# A nanobody interface with UPF0102 protein DBX93_03255

The target was UPF0102 protein DBX93_03255 from Eubacteriales, possibly a single domain of it. Its site comprised one face of a helix and the neighbouring strands and loops. All structures, and all effects of changes on binding, were computed rather than measured.

Target sequence: MTTKNIGDRGEALAARELKKHGYRILAKNFRSAHGEIDIIAEDRDVLVFVEVKTRKDCAGNFDAYGLPCEAVNADKQRHILYTARVFLAQHPTDKYIRFDVIEVYLGKDVRINHIESAFEAR

Starting nanobody: EVKLVESGGGLVQPGGSLRLSCAASGSVSSLDPMGWYRQTPGKQRDLVADIESDGITYYGDSVKGRFTISRDNTKNTVYLQMNSLKPEDTAVYYCYGWLTISKIYWGQGTQVTVSS

In silico complex, binder last:
Amino acid sequence: MTTKNIGDRGEALAARELKKHGYRILAKNFRSAHGEIDIIAEDRDVLVFVEVKTRKDCAGNFDAYGLPCEAVNADKQRHILYTARVFLAQHPTDKYIRFDVIEVYLGKDVRINHIESAFEAR
Amino acid sequence: EVKLVESGGGLVQPGGSLRLSCAASGSVSSLDPMGWYRQTPGKQRDLVADIESDGITYYGDSVKGRFTISRDNTKNTVYLQMNSLKPEDTAVYYCYGWLTISKIYWGQGTQVTVSS
């Protein structure tokens, strides 16, 4: 399975998880000149911008060598924020804005960890 | 209350230059980022240029190399230097500024027309 196929599967599973918890998917792979947001979703109260992190053989917060799975770094956060502003300029809303991470672990069984408010807008 | 006041639009020949400015007035500490969108009739607004308070800039592909954005943080003012203007640059140019991720302010728009 290629890196792209692993990522595509992770994003599909994350979208399914969001729908299962009452979110409506507004966009997938929304791009700007300077970044991409994997999933944009909403419920009645919140518009959420989701980064999906797909891993194989990562138990809990560590990879096979005991190192923690990577958080969204500052440069990635900056590009996500830029891209979110592009979306919001095109789709005004009064909802609360949230930035989430969904971790998808593809092992023997699929495990999904939804981290609400993984980082804050400045 | 924040208001964005734009100036510098007008009519110019192809190959010419214009400089737009946009000043934020009202009681705000700062807007970050600030920038410009443009709109031709029947189309959505396109990003022209954007600048963060720390000086990081973003440009739309069609203007890169021809337009330069800058800002004066002490005046909450952004400037757009537009060089080598083409007829396809004809549009209403809107200044914007973000107060928070959920609050954007827009200027009234200024017409730029590039025609011989």
């Amino acid at each position: 399975m290629t890196t792209k196929n692993i990522g595509d599967r992770g994003e599909a599973l994350a979208a399914r998880e969001l729908k299962k918890h009452g979110y409506r998917i507004l966009a997938k792979n929304f791009r700007s000149a300077h970044g991409e947001i994997d999933i944009i979703a909403e419920d009645r109260d919140v518009l959420v911008f989701v980064e999906v992190k797909t891993r194989k053989d990562c138990a809990g917060n560590f990879d096979a060598y005991g190192l923690p799975c990577e958080a969204v770094n500052a440069d990635k956060q900056r590009h996500i924020l830029y891209t979110a502003r592009v979306f919001l300029a095109q789709h005004p809303t009064d909802k609360y804005i949230r930035f989430d991470v969904i971790e998808v672990y593809l092992g023997k069984d699929v495990r999904i960890n939804h981290i609400e408010s993984a980082f804050e807008a400045r | 209350e924040v208001k964005l006041v734009e100036s510098g639009g007008g009519l110019v020949q192809p190959g010419g230059s214009l400089r737009l400015s946009c000043a934020a007035s009202g009681s705000v500490s700062s807007l970050d980022p600030m920038g410009w969108y443009r709109q031709t009739p029947g189309k959505q607004r396109d990003l022209v240029a954007d600048i963060e308070s720390d000086g990081i800039t973003y440009y739309g592909d069609s203007v890169k190399g021809r337009f330069t954005i800058s800002r004066d943080n002490t005046k909450n003012t952004v400037y757009l230097q537009m060089n080598s203007l083409k007829p396809e640059d004809t549009a209403v140019y809107y200044c914007y500024g973000w107060l928070t991720i959920s609050k954007i302010y827009w200027g009234q728009g200024t017409q730029v027309t590039v025609s011989s």

Numbering was sequential along each chain, without an antibody scheme. Each mutant was made from the running best and compared with it.

## CDR3 by the target's strands, CDR2 along its helix

The first mutant combined Y58->F and I101->K. The binder's Y58, in CDR2, had rested on target H34 and Y82, and its I101, in CDR3, on target R85, L88, I97, F99 and A121. Following these changes, the complex was predicted to be less stable. No reliable pose emerged, and neither change could be singled out.

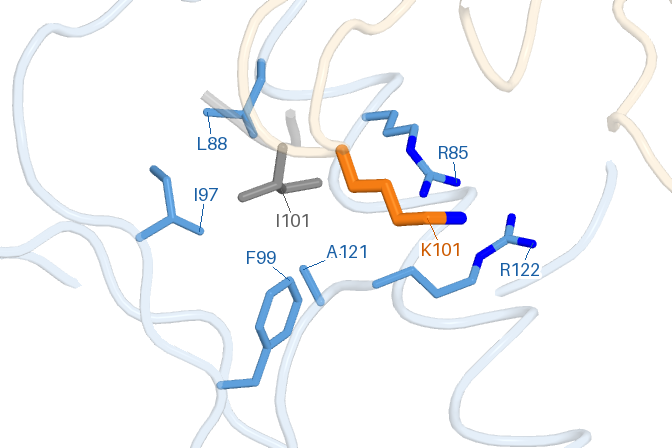
Binder I101->K, overlaid on the earlier pose near target R85, L88, I97 and F99, with the old side chain gray, the new one orange and target residues blue. Each close-up shows one of several predicted models, with close polar atoms joined by dashes; the text goes by what most predictions agree on, which may be fewer bonds.

I101->K was then made alone, at the same largely nonpolar patch. According to the model, it likely diminished binding greatly. The pose was again uncertain, but a positive charge among hydrophobic side chains and beside target R85 was a plausible cause.

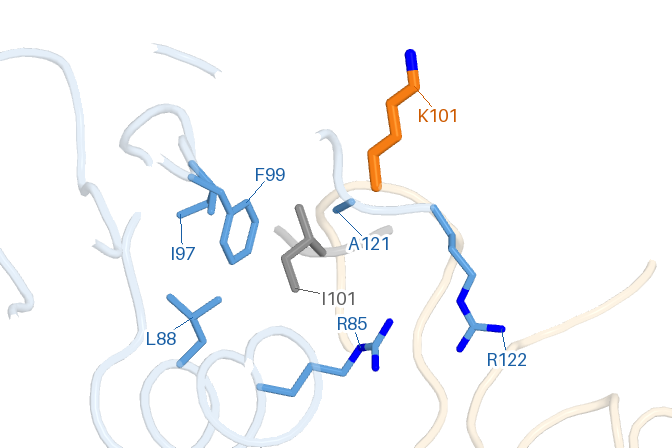
Binder I101->K, overlaid on the earlier pose beside target L88, I97, F99 and A121.

P33->S and I56->L came together. The binder's P33, in CDR1, had touched target R85, and its I56, in CDR2, target R78. Predicted affinity was badly compromised. With no dependable pose, the cause stayed open.

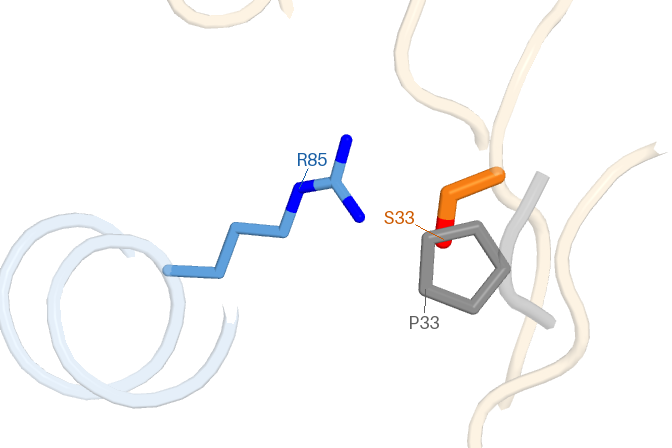
Binder P33->S beside target R85.

The next mutant paired Y58->F, at the contact with target H34 and Y82, with Y96->D, at a binder CDR3 position lacking any lasting contact. The modelled hold on the target was tighter, and both changes were kept. The pose shifted: binder F58 added target R78 and H79 to its contacts, while binder D96 formed a salt bridge with target R85. Binder Y37 gained a hydrogen bond to that arginine, and I101 left target R85 and L88. Charge pairing and broader ring contact may both have helped, but neither change was tested alone.

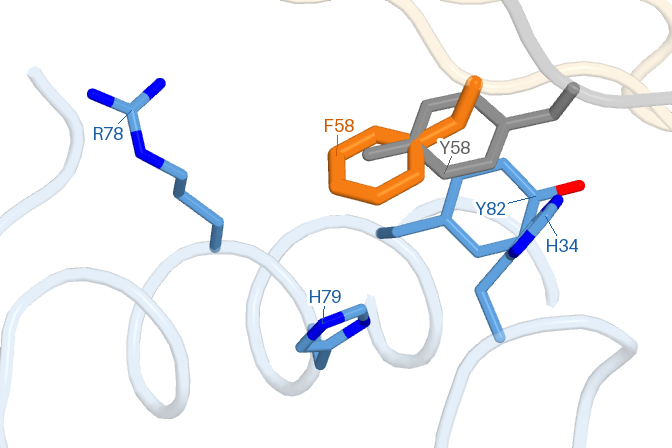
Binder Y58->F among target H34, R78, H79 and Y82.

I56->T shortened the binder side chain lying against target R78. It was predicted to be unfavorable for binding. Threonine kept no regular contact, and binder E52 also stopped packing against R78, suggesting that this position needed more reach.

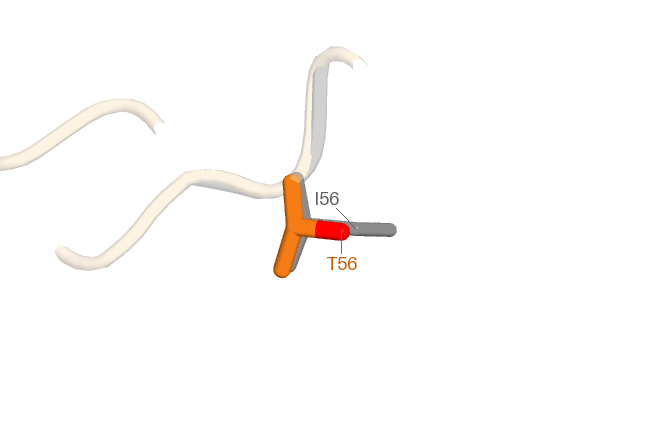
Binder I56->T, with the old binder overlaid on the new pose and no target residue near enough to draw.

## The hydrophobic patch and the aromatic contacts

I101->H replaced the binder isoleucine that now touched target I97, F99 and A121. The resulting complex was computed to be far less stable. Histidine lay against target E120 instead and hydrogen-bonded to it, which apparently did not make up for the lost hydrophobic contacts.

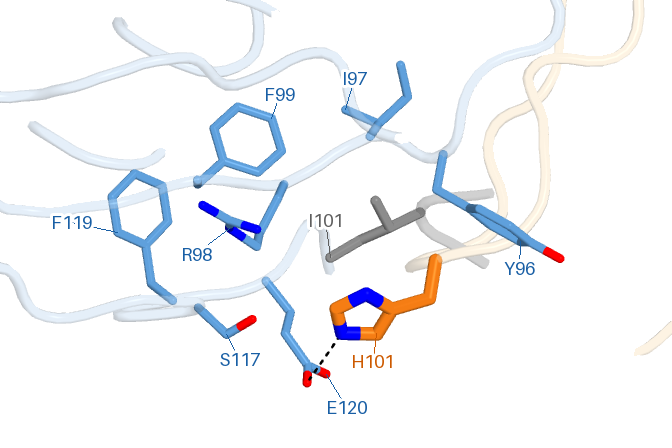
Binder I101->H near target I97, F99, F119 and E120.

I101->L put an isomer of isoleucine at that same contact. The model indicated that it likely enhanced binding, and it joined the running best. Leucine met target L81, F119 and A121, while binder W98 gained target I97 and F99, and binder D32 formed a salt bridge with target R122. Branching farther from the backbone may have let both hydrophobic residues fit better.

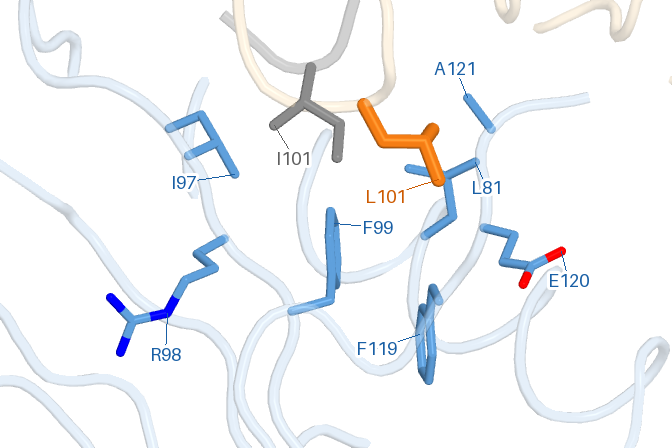
Binder I101->L among target L81, I97, F99, F119 and A121.

D32->N and F58->G were combined. The binder's D32, in CDR1, had paired with target R122, and its F58 had covered target H34, R78, H79 and Y82. Expected affinity fell sharply. Asparagine only grazed R122 and glycine held no contact, so either loss could have contributed.

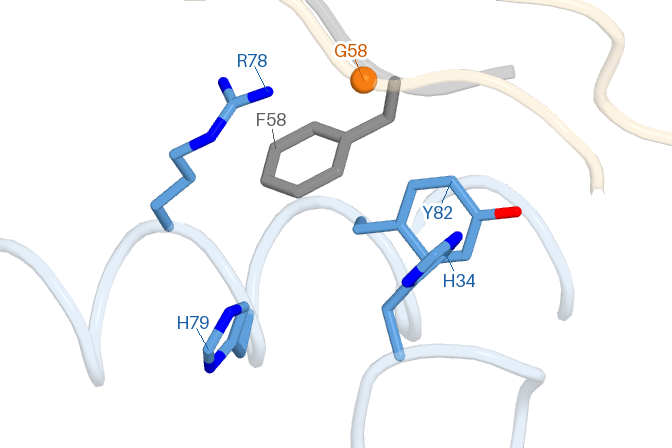
Binder F58->G by target H34, R78, H79 and Y82.

W98->Y altered the binder's CDR3 tryptophan, which spanned target L81, R85, L88, I97 and F99. The predicted grip was much looser. No trustworthy pose was obtained, though a smaller, more polar ring might have covered this broad surface poorly.

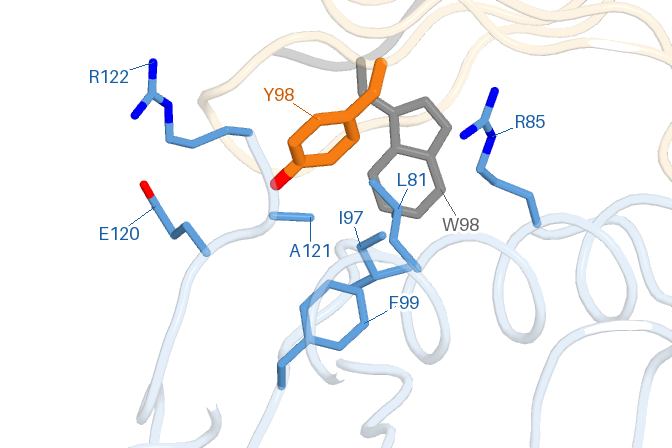
Binder W98->Y near target L81, R85, I97 and F99.

D32->Y exchanged the binder's acidic partner for target R122 for an aromatic residue. It was modelled as strongly unfavorable. Tyrosine found no stable contact, binder D54 lost its salt bridge to target R78, and binder P33 and L101 left target L81. The damage may have reflected this wider disturbance as much as the missing charge.

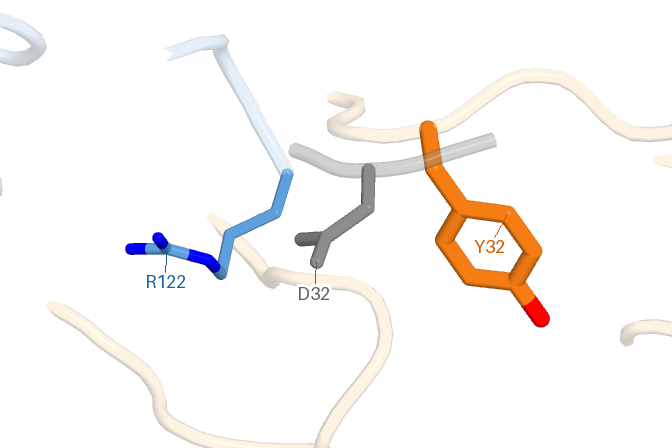
Binder D32->Y beside target R122.

F58->G, made alone, removed the binder's ring from target H34, R78, H79 and Y82. The predicted complex was much less stable. Glycine replaced none of those contacts, and binder P33 and W98 both lost target L81. This change was therefore costly even without D32->N, probably because the ring helped seat the binder on the helix.

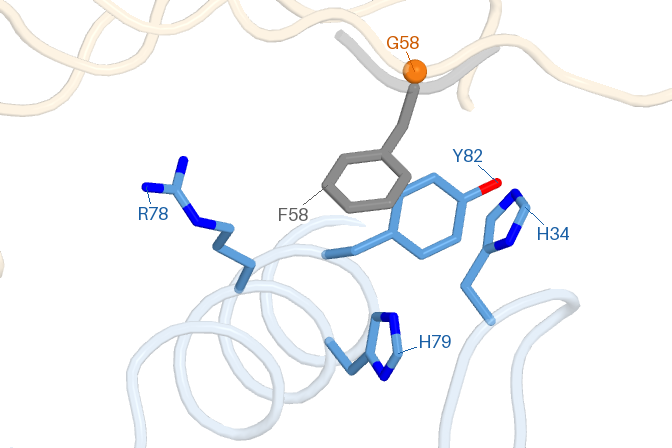
Binder F58->G, as a single change, facing target H34, R78, H79 and Y82.

F58->W enlarged that same ring, while L101->V shortened the binder side chain touching target L81, F119 and A121. By the model's account, the pair likely weakened binding severely. The pose was unreliable, leaving crowding at one position and underfilling at the other as untested explanations.

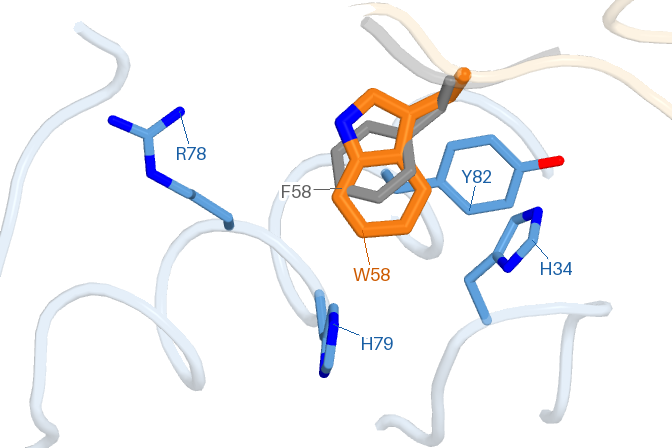
Binder F58->W among target H34, R78, H79 and Y82.

## Around target R78, L81 and L88

I56->R placed a long, basic side chain where the binder's isoleucine had touched target R78. Predicted affinity improved, and the change was carried forward. The new arginine lay against R78 despite their like charges. Binder Y37 traded its hydrogen bond to target R85 for one to the backbone of target Y82, binder L47 gained target H34, and the salt bridge from binder D32 disappeared. Arginines can stack, and nearby binder acids may have softened the repulsion, but the contacts did not clearly explain the gain.

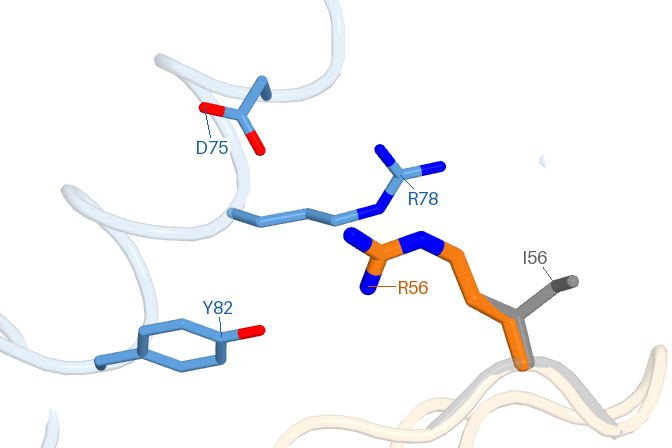
Binder I56->R near target D75, R78 and Y82, with the old binder overlaid on the new pose.

E52->Y replaced the binder's CDR2 glutamate, which had formed salt bridges with target R78 and R122. The computed hold was far looser. Tyrosine touched target R78 and L81 but supplied no negative charge, which probably mattered with so many arginines close together.

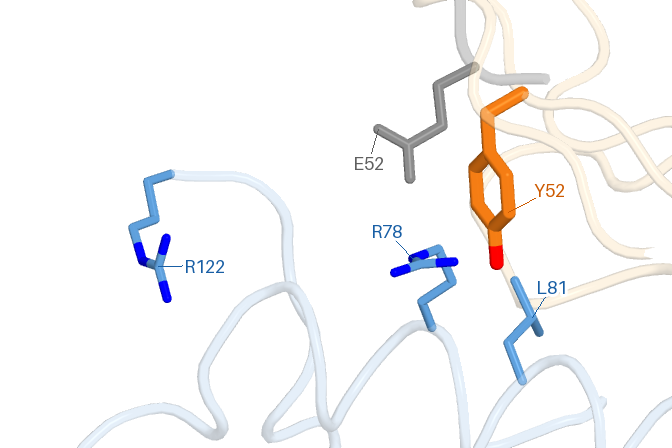
Binder E52->Y among target R78, L81 and R122.

L101->K changed the binder leucine now resting on target L81, F99 and F119. It was predicted to be highly unfavorable. Lysine left all of them for target E120, much as histidine had favored that glutamate, again suggesting that the patch needed a nonpolar partner.

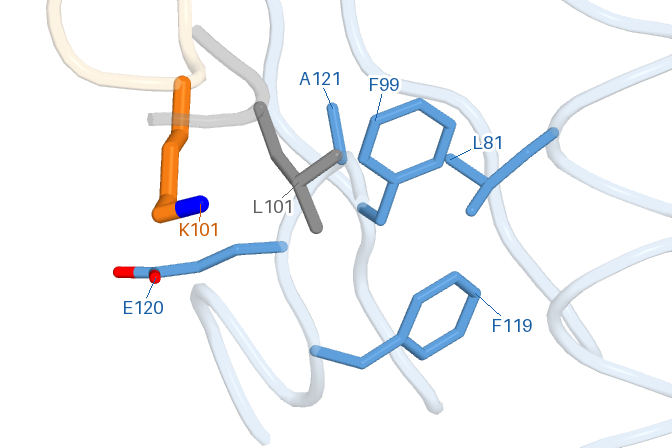
Binder L101->K near target L81, F99, F119 and E120.

I104->A trimmed a binder CDR3 side chain that had leaned on target R85 and L88. The modelled complex was far less stable. No convincing pose remained, though alanine was plausibly too short to preserve that packing.

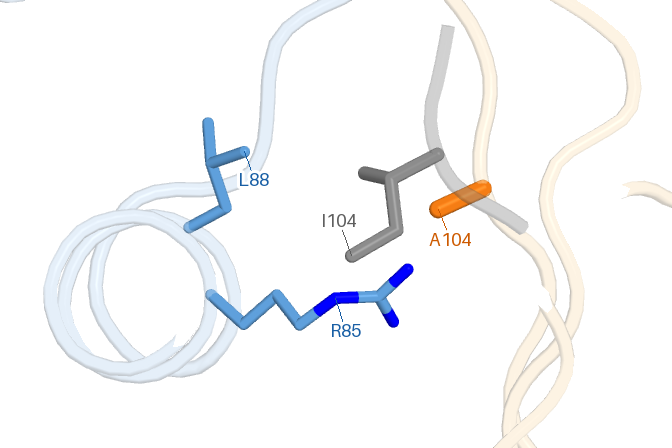
Binder I104->A beside target R85 and L88.

## What the target favored

The overall best carried I56->R, Y58->F, Y96->D and I101->L. It was predicted to bind far better than the starting nanobody, with a confidently modelled interface.

Best design: EVKLVESGGGLVQPGGSLRLSCAASGSVSSLDPMGWYRQTPGKQRDLVADIESDGRTFYGDSVKGRFTISRDNTKNTVYLQMNSLKPEDTAVYYCDGWLTLSKIYWGQGTQVTVSS

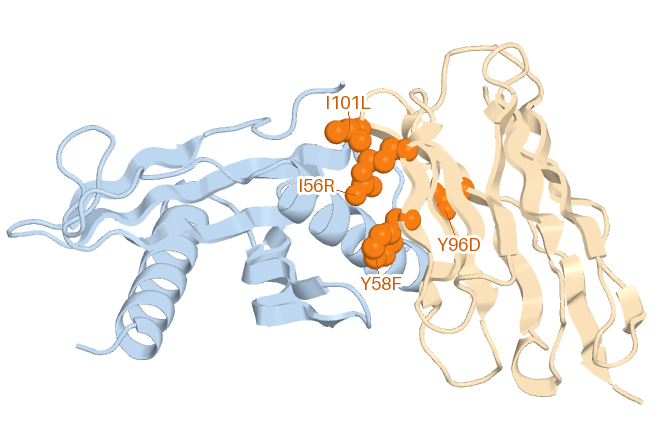
The final complex, with the target pale blue, the binder pale orange and side chains differing from the start as orange spheres.

The predictions favored hydrophobic cover for target L81, L88, I97, F99 and F119, supplied by binder W98, L101 and I104. Leucine suited position 101 best of those tried. They also favored acids opposite the target's arginines: binder E52 paired with R78 and R122, and binder D50 and D96 with R85, although the individual worth of the latter two was untested. Binder F58 provided a ring against target H34, H79 and Y82, and position 56 did best with a long side chain reaching target R78, even a positive one.

The predictions argued against lysine or histidine at binder position 101, smaller side chains at 56, 58, 98 or 104, and tyrosine in place of the acids at 32 or 52.